Researcher: The target is an ACT domain-containing protein from Kineosporia: MHLIQYRQAMALVRLTPDSPEPDWAVGAPLVSVSRTADEISVVCPTTSLPEPVPGPVEGPFTVTRAAGALEFSQIGVLMRLLKPLADAGIPVLNVSTFDTDWVLVPAAQSVVAASVWRHAGYTVTEDAE

The starting nanobody, numbered sequentially along its chain, is: EVQLLESGGGEVQPGGSLRLSCAASGFAFSDFWMSWYRQAPGKQREWVSTILTDGRKSYAESVKGRFTISRDNAKNTLYLQMSSLRAEDTAVYYCAKDAFFGLAPGGDDFDYWGQGTLVTVKP

The two are predicted to dock like this:
């Protein structure tokens, strides 16, 4: 399986459920806004963060995705992506979209994460974004 | 080895001001996001403020407009300027590297924290 690792640093921001729409969350390679009764959770490029950032912020992360579209019938794809990182003690966050999984790791561990995936048999390439 | 040393705490009257400092060593300070947290007696540790490497800042709603986070990368020092202090601000204040609470790679979260400095705002 081919993985694409992005250079653009990513952030995770926690907002209260009554917060204004995070219209500032824009840009490549990924924007994800999840809403629950308890929070609005935002994943976005660090370059799109406003000043001041309107809530607790975690990061920077590097995001990596499975290339191409994954099918729902594929069994254990997410587990196989995450297990090598967990075995190496690398913390992860996952964002699943309709087509693929996006895996966030601390930016300081992005090179190690790529090495761990290559050892597990993945092809990992870097996107310039 | 990573070391974080908080200072500047003390007793203060309501409405007063204090400036906290955190001297950092053992890592490339300018490459990391830095945060302040606080813990009042009998309560869970709560996030106060984060400053990114490019100087962008975030504040808890309870301190917005009263506290200012800043950093001096040349001195490897993080600051928290506190003003308009209230009794509810009484807590031990901690400096933290990366703000990866719960996500820190392979480490104990307390290994990335200082010992804290006590701020007491008199009733």
């Amino acid at each position: 399986m081919h993985l694409i690792q992005y250079r653009q640093a990513m952030a995770l921001v926690r907002l209260t459920p009554d917060s204004p729409e995070p219209d500032w969350a824009v840009g490549a390679p990924l924007v994800s806004v999840s809403r629950t009764a308890d929070e609005i959770s935002v994943v976005c490029p660090t370059t799109s963060l406003p000043e001041p950032v309107p809530g607790p912020v975690e990061g920077p992360f590097t995001v990596t995705r499975a290339a191409g579209a994954l099918e729902f019938s594929q069994i254990g794809v997410l587990m196989r992506l995450l297990k090598p990182l967990a075995d190496a003690g690398i913390p992860v966050l996952n964002v699943s979209t309709f087509d693929t999984d996006w895996v966030l790791v601390p930016a300081a561990q992005s090179v190690v994460a790529a090495s761990v995936w290559r050892h597990a048999g993945y092809t990992v390439t870097e996107d310039a974004e | 080895e990573v070391q974080l040393l908080e200072s500047g705490g003390g007793e203060v009257q309501p409405g007063g001001s204090l400036r906290l400092s955190c001297a950092a060593s053992g890592f490339a300070f300018s490459d990391f996001w830095m945060s302040w947290y606080r813990q009042a007696p009998g309560k869970q540790r709560e996030w106060v403020s984060t400053i990114l490497t490019d100087g962008r800042k975030s504040y808890a709603e309870s301190v917005k407009g009263r506290f200012t986070i800043s950093r001096d990368n040349a001195k490897n020092t993080l600051y928290l300027q506190m003003s308009s202090l209230r009794a509810e601000d009484t807590a031990v204040y901690y400096c933290a590297k990366d703000a990866f609470f719960g996500l820190a790679p392979g480490g104990d979260d307390f290994d990335y924290w200082g010992q804290g400095t006590l701020v007491t705002v008199k009733p």

Modeller: Every structure and binding outcome here is predicted rather than measured.

Researcher: Consider the binder mutation L103M. Does it raise, lower, or preserve binding?

Modeller: It preserves predicted binding. In CDR3, L103 only grazes target P91, and methionine finds no steady partner, so little is at stake. Leucine stays.

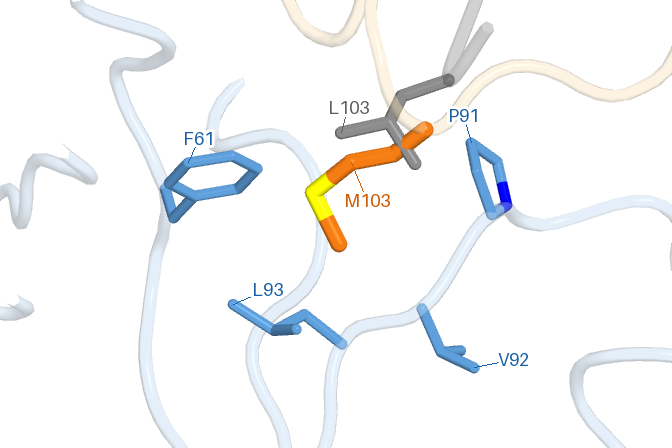
L103M near target P91 and L93, with the old side chain gray, the new one orange and target residues blue. Dashes in these pictures mark polar contacts in a single prediction; the text goes by what most predictions agree on, which may be fewer bonds.

Researcher: Is binding impaired by W33V with A104Y?

Modeller: Yes, severely, with no reliable complex predicted. W33 in CDR1 lies against target T46 and the V57–P60 loop, while A104 in CDR3 has no stable contact. Valine probably cannot cover that surface, though the tyrosine may also contribute.

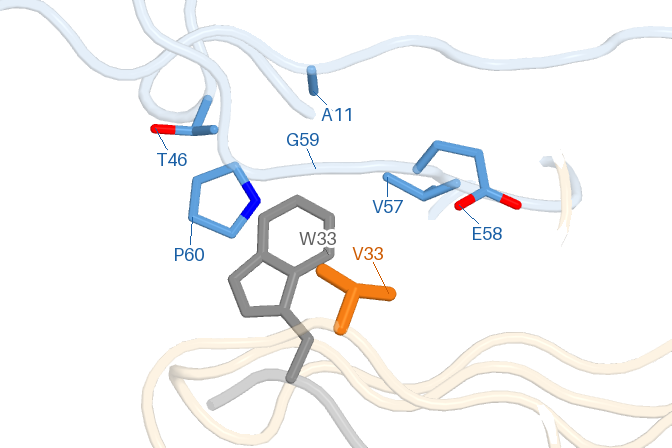
W33V beside target T46 and V57–P60.

Researcher: How does K57N alter recognition of the target?

Modeller: Predicted recognition is about unchanged, and lysine stays. K57 in CDR2 makes a backbone-to-backbone hydrogen bond with target V53, whereas asparagine merely brushes target E51, P52 and V53. The contacts don't explain why losing that bond costs so little.

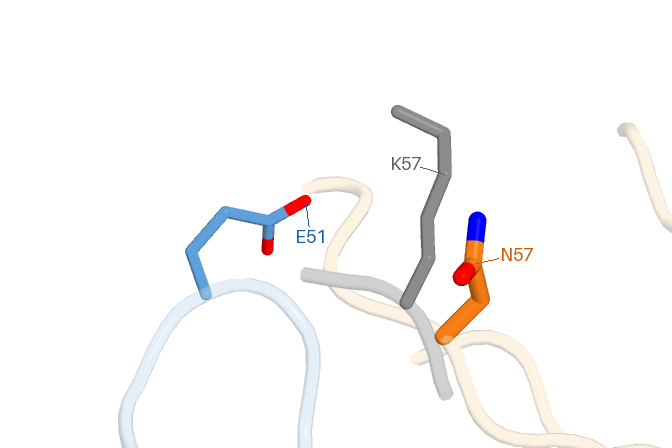
K57N beside target E51.

Researcher: Do W33Q and L103V together favour or disfavour binding?

Modeller: They strongly disfavour it, leaving no dependable predicted pose. Replacing the broad ring on target V57–P60 with a flexible, polar side chain seems likelier to matter than disturbing L103's light touch on target P91, but the mutations aren't separated.

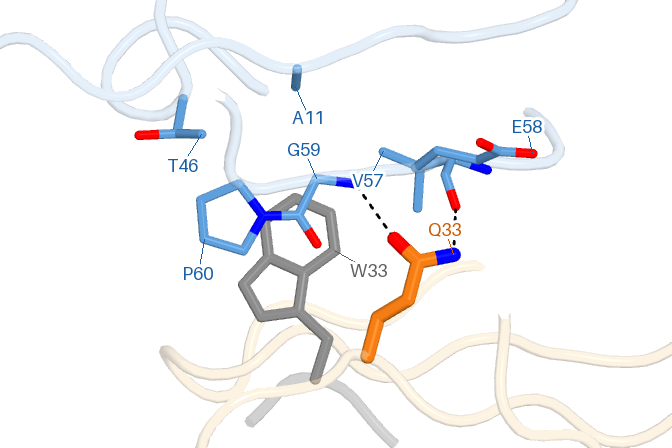
W33Q beside target T46 and V57–P60.

Researcher: Consider R56E with F101L. Does binding rise, fall or hold?

Modeller: Predicted binding falls sharply, and the binder's placement becomes uncertain. R56 in CDR2 hydrogen-bonds to the backbone of target T46 and L49 and rests against E51. Glutamate cannot donate those bonds and may repel E51. F101 in CDR3 only skims target E58, though its share is unknown.

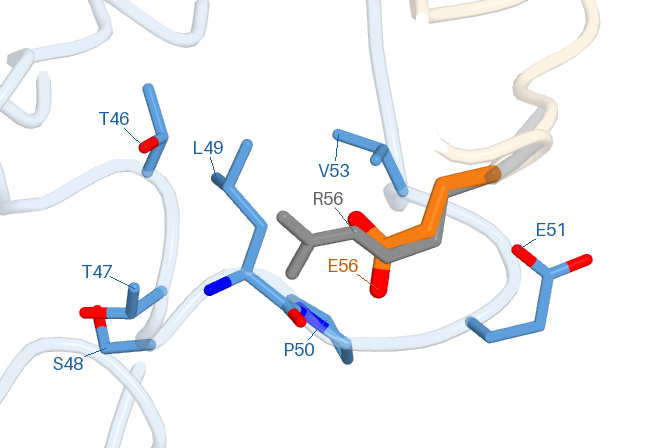
R56E, overlaid on the earlier pose, near target T46, L49 and E51.

Researcher: Is binding impaired by K57R?

Modeller: Not at all; predicted binding is enhanced, and this becomes the baseline. Arginine keeps the backbone bond to target V53 and adds both a salt bridge and a backbone hydrogen bond with target E51. Lysine is positive too, so arginine's reach and broader charged group probably matter. Binder F101 also settles against target L93.

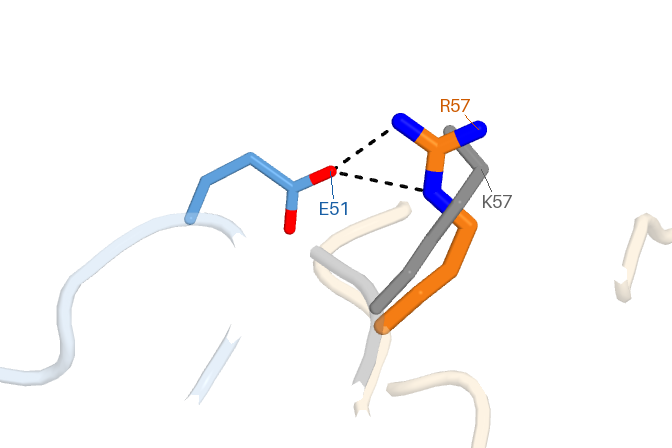
K57R beside target E51.

Researcher: How do W33F and G106R alter recognition?

Modeller: Modelled recognition improves, and both are carried forward. Phenylalanine gives up target T46 but still covers V57–P60. In CDR3, G106 grazes target G89, while R106 has no steady partner here. Elsewhere, binder F32 meets target A108, binder L52 meets target V57, and binder R56 bonds to target T47's backbone. The smaller ring may let its neighbours settle closer, but this round cannot divide the credit.

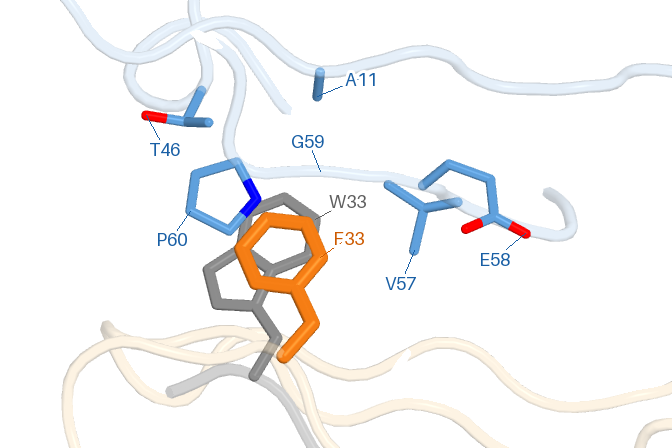
W33F beside target T46 and V57–P60.

Researcher: Comment on whether F33L with F100L favours binding.

Modeller: It strongly disfavours predicted binding, and no credible pose emerges. F33 covers target V57–P60, and F100 in CDR3 sits against target G59, F61, P91 and P106. Leucine is also hydrophobic, so the loss may reflect shape at either position or both.

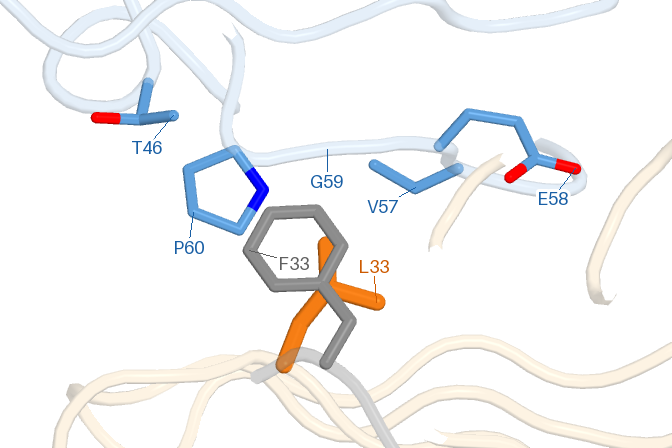
F33L beside target V57–P60.

Researcher: Consider F33W alone. Does it raise, lower, or preserve binding?

Modeller: It lowers predicted binding, so phenylalanine itself helps in this background. Tryptophan adds target A11 and T46, but binder L52 loses target V57 and binder R56 loses target T47. The larger ring seems to gain contact at CDR2's expense.

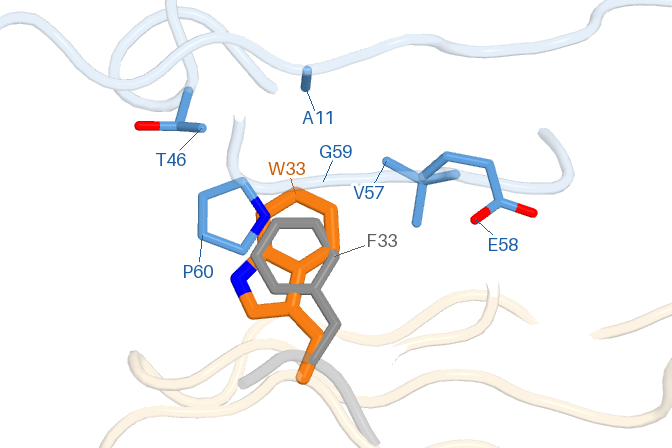
F33W beside target A11, T46 and V57–P60.

Researcher: Is binding impaired when F33W comes with R106P?

Modeller: No, it's predicted to be preserved, and the baseline stands. Tryptophan regains target T46, while the F32, L52 and R56 contacts that arrived with W33F and G106R disappear. In exchange, binder R56 meets target P50, binder D98 meets target P60, and binder A99 pairs backbones with target G59. The new proline, like the arginine, has no steady contact, so it may compensate by shaping CDR3.

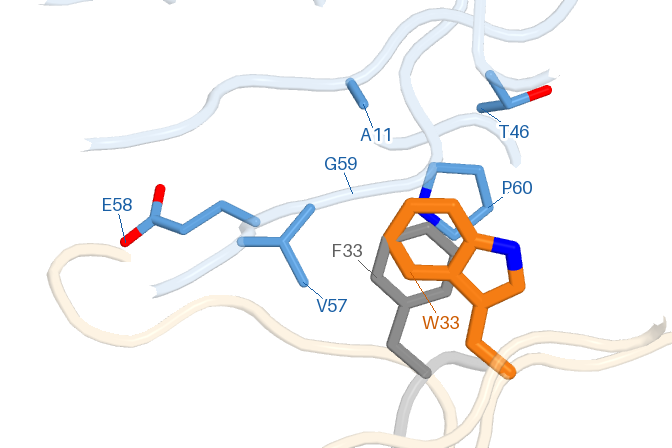
F33W beside target T46 and V57–P60.

Researcher: How does F100L alone alter recognition?

Modeller: Predicted recognition worsens. Leucine keeps target F61 but lets go of G59, P91 and P106, and the binder shifts. Its L52 gains target V53, but its R56 loses target T47 and its R57 loses the salt bridge to target E51. A poorer fit in CDR3 apparently unsettles CDR2 too.

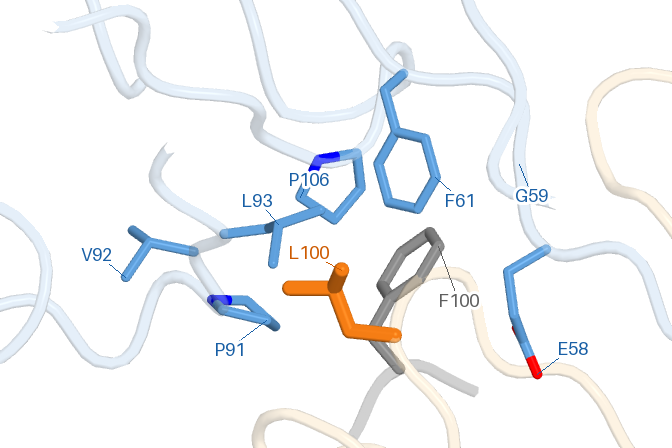
F100L among target G59, F61, P91 and P106.

Researcher: Do D31E and F100W favour or disfavour binding?

Modeller: They do neither in the prediction, and aren't kept. In CDR1, either acid just brushes target P60. W100 retains target F61, P91 and P106, trades G59 for V92 and L93, and makes a backbone hydrogen bond to E58. That wider footprint brings no evident gain.

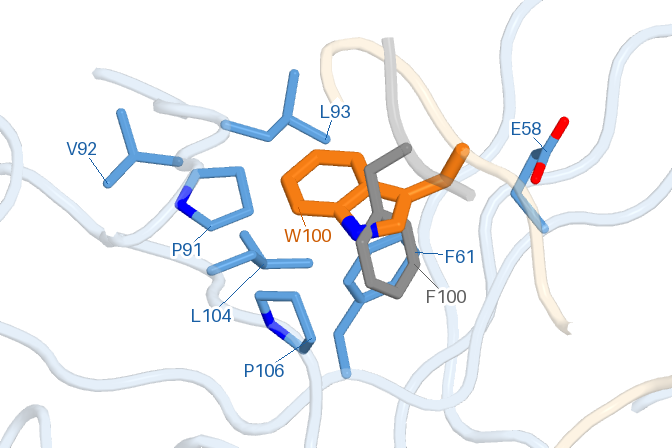
F100W among target E58, F61, P91, L93 and P106.

Researcher: Consider R56K. Does binding rise, fall or hold?

Modeller: Predicted binding rises, giving a new baseline. Arginine bonds to the backbone of target T46, T47 and L49; lysine keeps only the T46 bond and packing against L49. Binder L52 gains target V53. A slimmer positive group may fit better, though the contacts don't fully explain the gain.

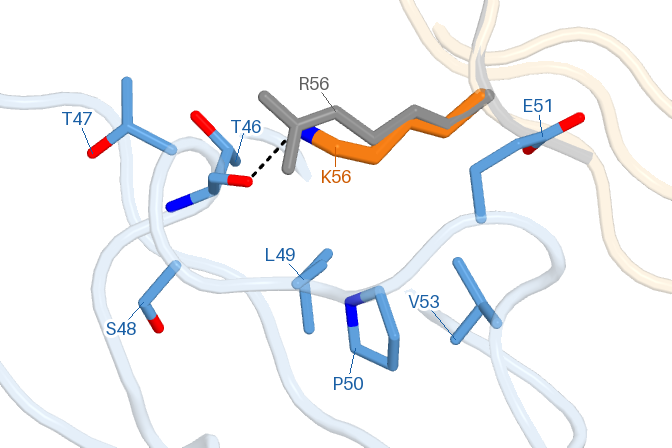
R56K near target T46, T47, L49 and V53.

Researcher: Is binding impaired by S58L?

Modeller: Yes, badly, with no trustworthy complex predicted. S58 in CDR2 tucks against target V53 and hydrogen-bonds to the backbone of V53 and G55. Leucine lacks the hydroxyl and probably crowds this loop.

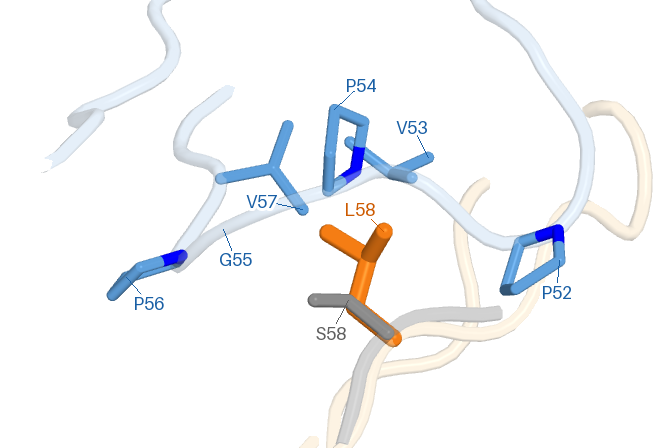
S58L, overlaid on the earlier pose, near target V53 and G55.

Researcher: How does K56E alter recognition?

Modeller: Predicted recognition worsens greatly, leaving no convincing pose. Glutamate cannot replace lysine's bond to target T46's backbone, and likely faces unfavourable carbonyl oxygens and the acidic target E51. This time the damage traces to binder position 56 alone.

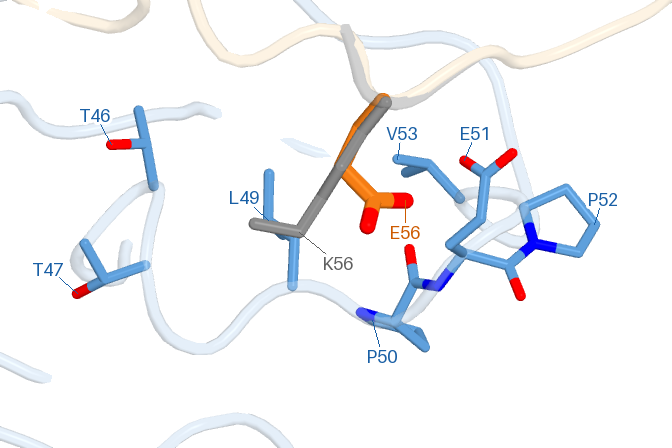
K56E, overlaid on the earlier pose, near target T46, L49 and E51.

Researcher: Comment on whether F33Q with R57M favours binding.

Modeller: It heavily disfavours predicted binding, and the binder cannot be placed reliably. Glutamine removes the ring lying on target E58–P60, and methionine cannot form arginine's salt bridge with target E51. Either loss could be responsible.

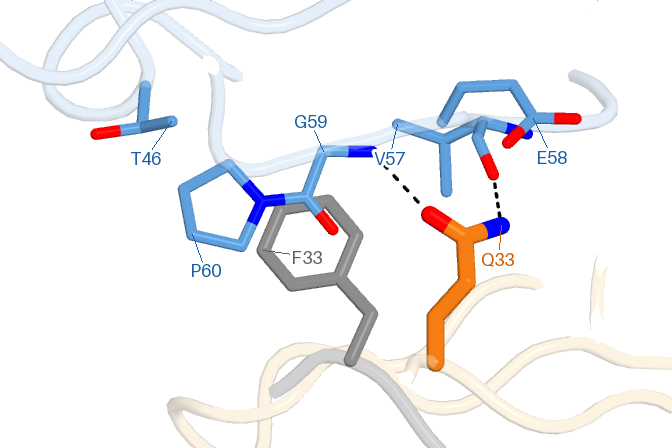
F33Q beside target V57–P60.

Researcher: Consider T53A. Does it raise, lower, or preserve binding?

Modeller: It preserves computed binding, and threonine stays. Alanine drops this CDR2 position's contact with target P60, and binder L52 loses target V53, suggesting both contacts are dispensable.

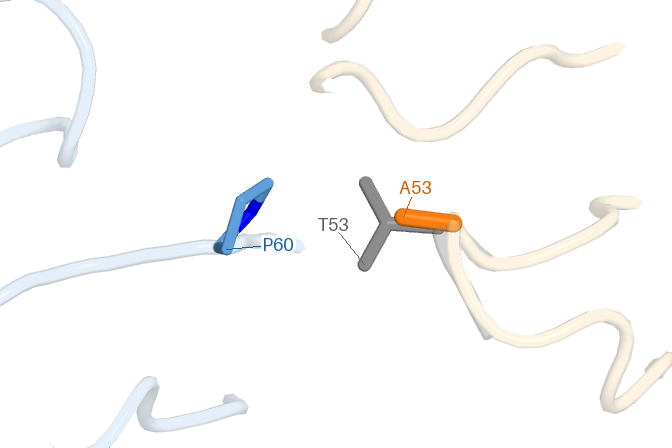
T53A beside target P60.

Researcher: Is binding impaired by F100G with A104R?

Modeller: No, it's predicted to hold, and the baseline is unchanged. By now F100 leans only on target P91; glycine grazes target E58 and F61, and neither residue at binder position 104 makes steady contact. The ring's reduced role may explain the tolerance, though arginine could compensate indirectly.

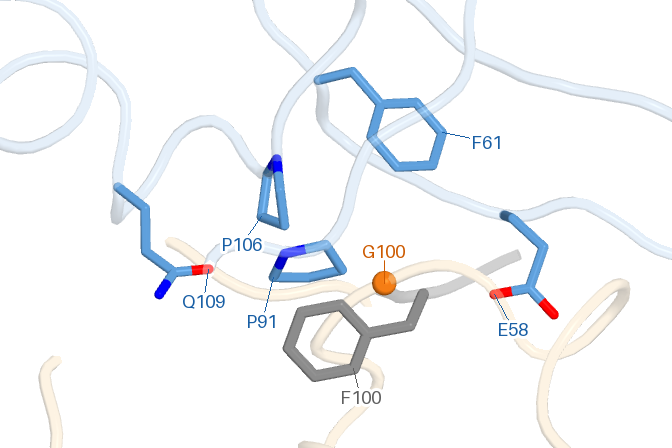
F100G near target E58, F61 and P91.

Researcher: Which design is best overall?

Modeller: The one carrying W33F, R56K, K57R and G106R, predicted to bind far better than the start, with a confidently modelled interface: EVQLLESGGGEVQPGGSLRLSCAASGFAFSDFFMSWYRQAPGKQREWVSTILTDGKRSYAESVKGRFTISRDNAKNTLYLQMSSLRAEDTAVYYCAKDAFFGLAPRGDDFDYWGQGTLVTVKP

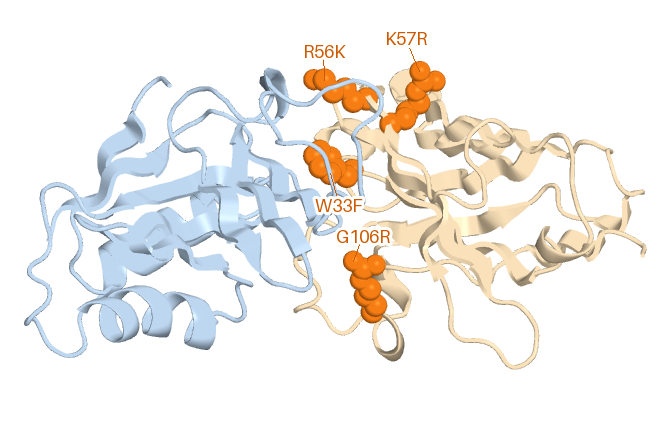
The final complex, with the target pale blue, the binder pale orange and side chains that differ from the start as orange spheres.

Researcher: What does this target want from a binder?

Modeller: The predictions favour a CDR2 that grips target T46–G55 through backbone hydrogen bonds and complementary charge. That means a positive residue at binder position 56, preferably lysine, arginine at 57 to pair with target E51, and a small hydrogen-bonding serine at 58. They also favour an aromatic ring at binder position 33 against target E58–P60, with phenylalanine ahead of tryptophan unless CDR3 changes too.

CDR3 is more permissive. Its R106 ends up in a salt bridge with target E58, though that bond's value is never isolated, and the need for a ring at 100 seems to depend on context. The predictions argue against glutamate at 56, bulk at 58 and leucine at 100, and, from paired mutations only, against losing the ring at 33.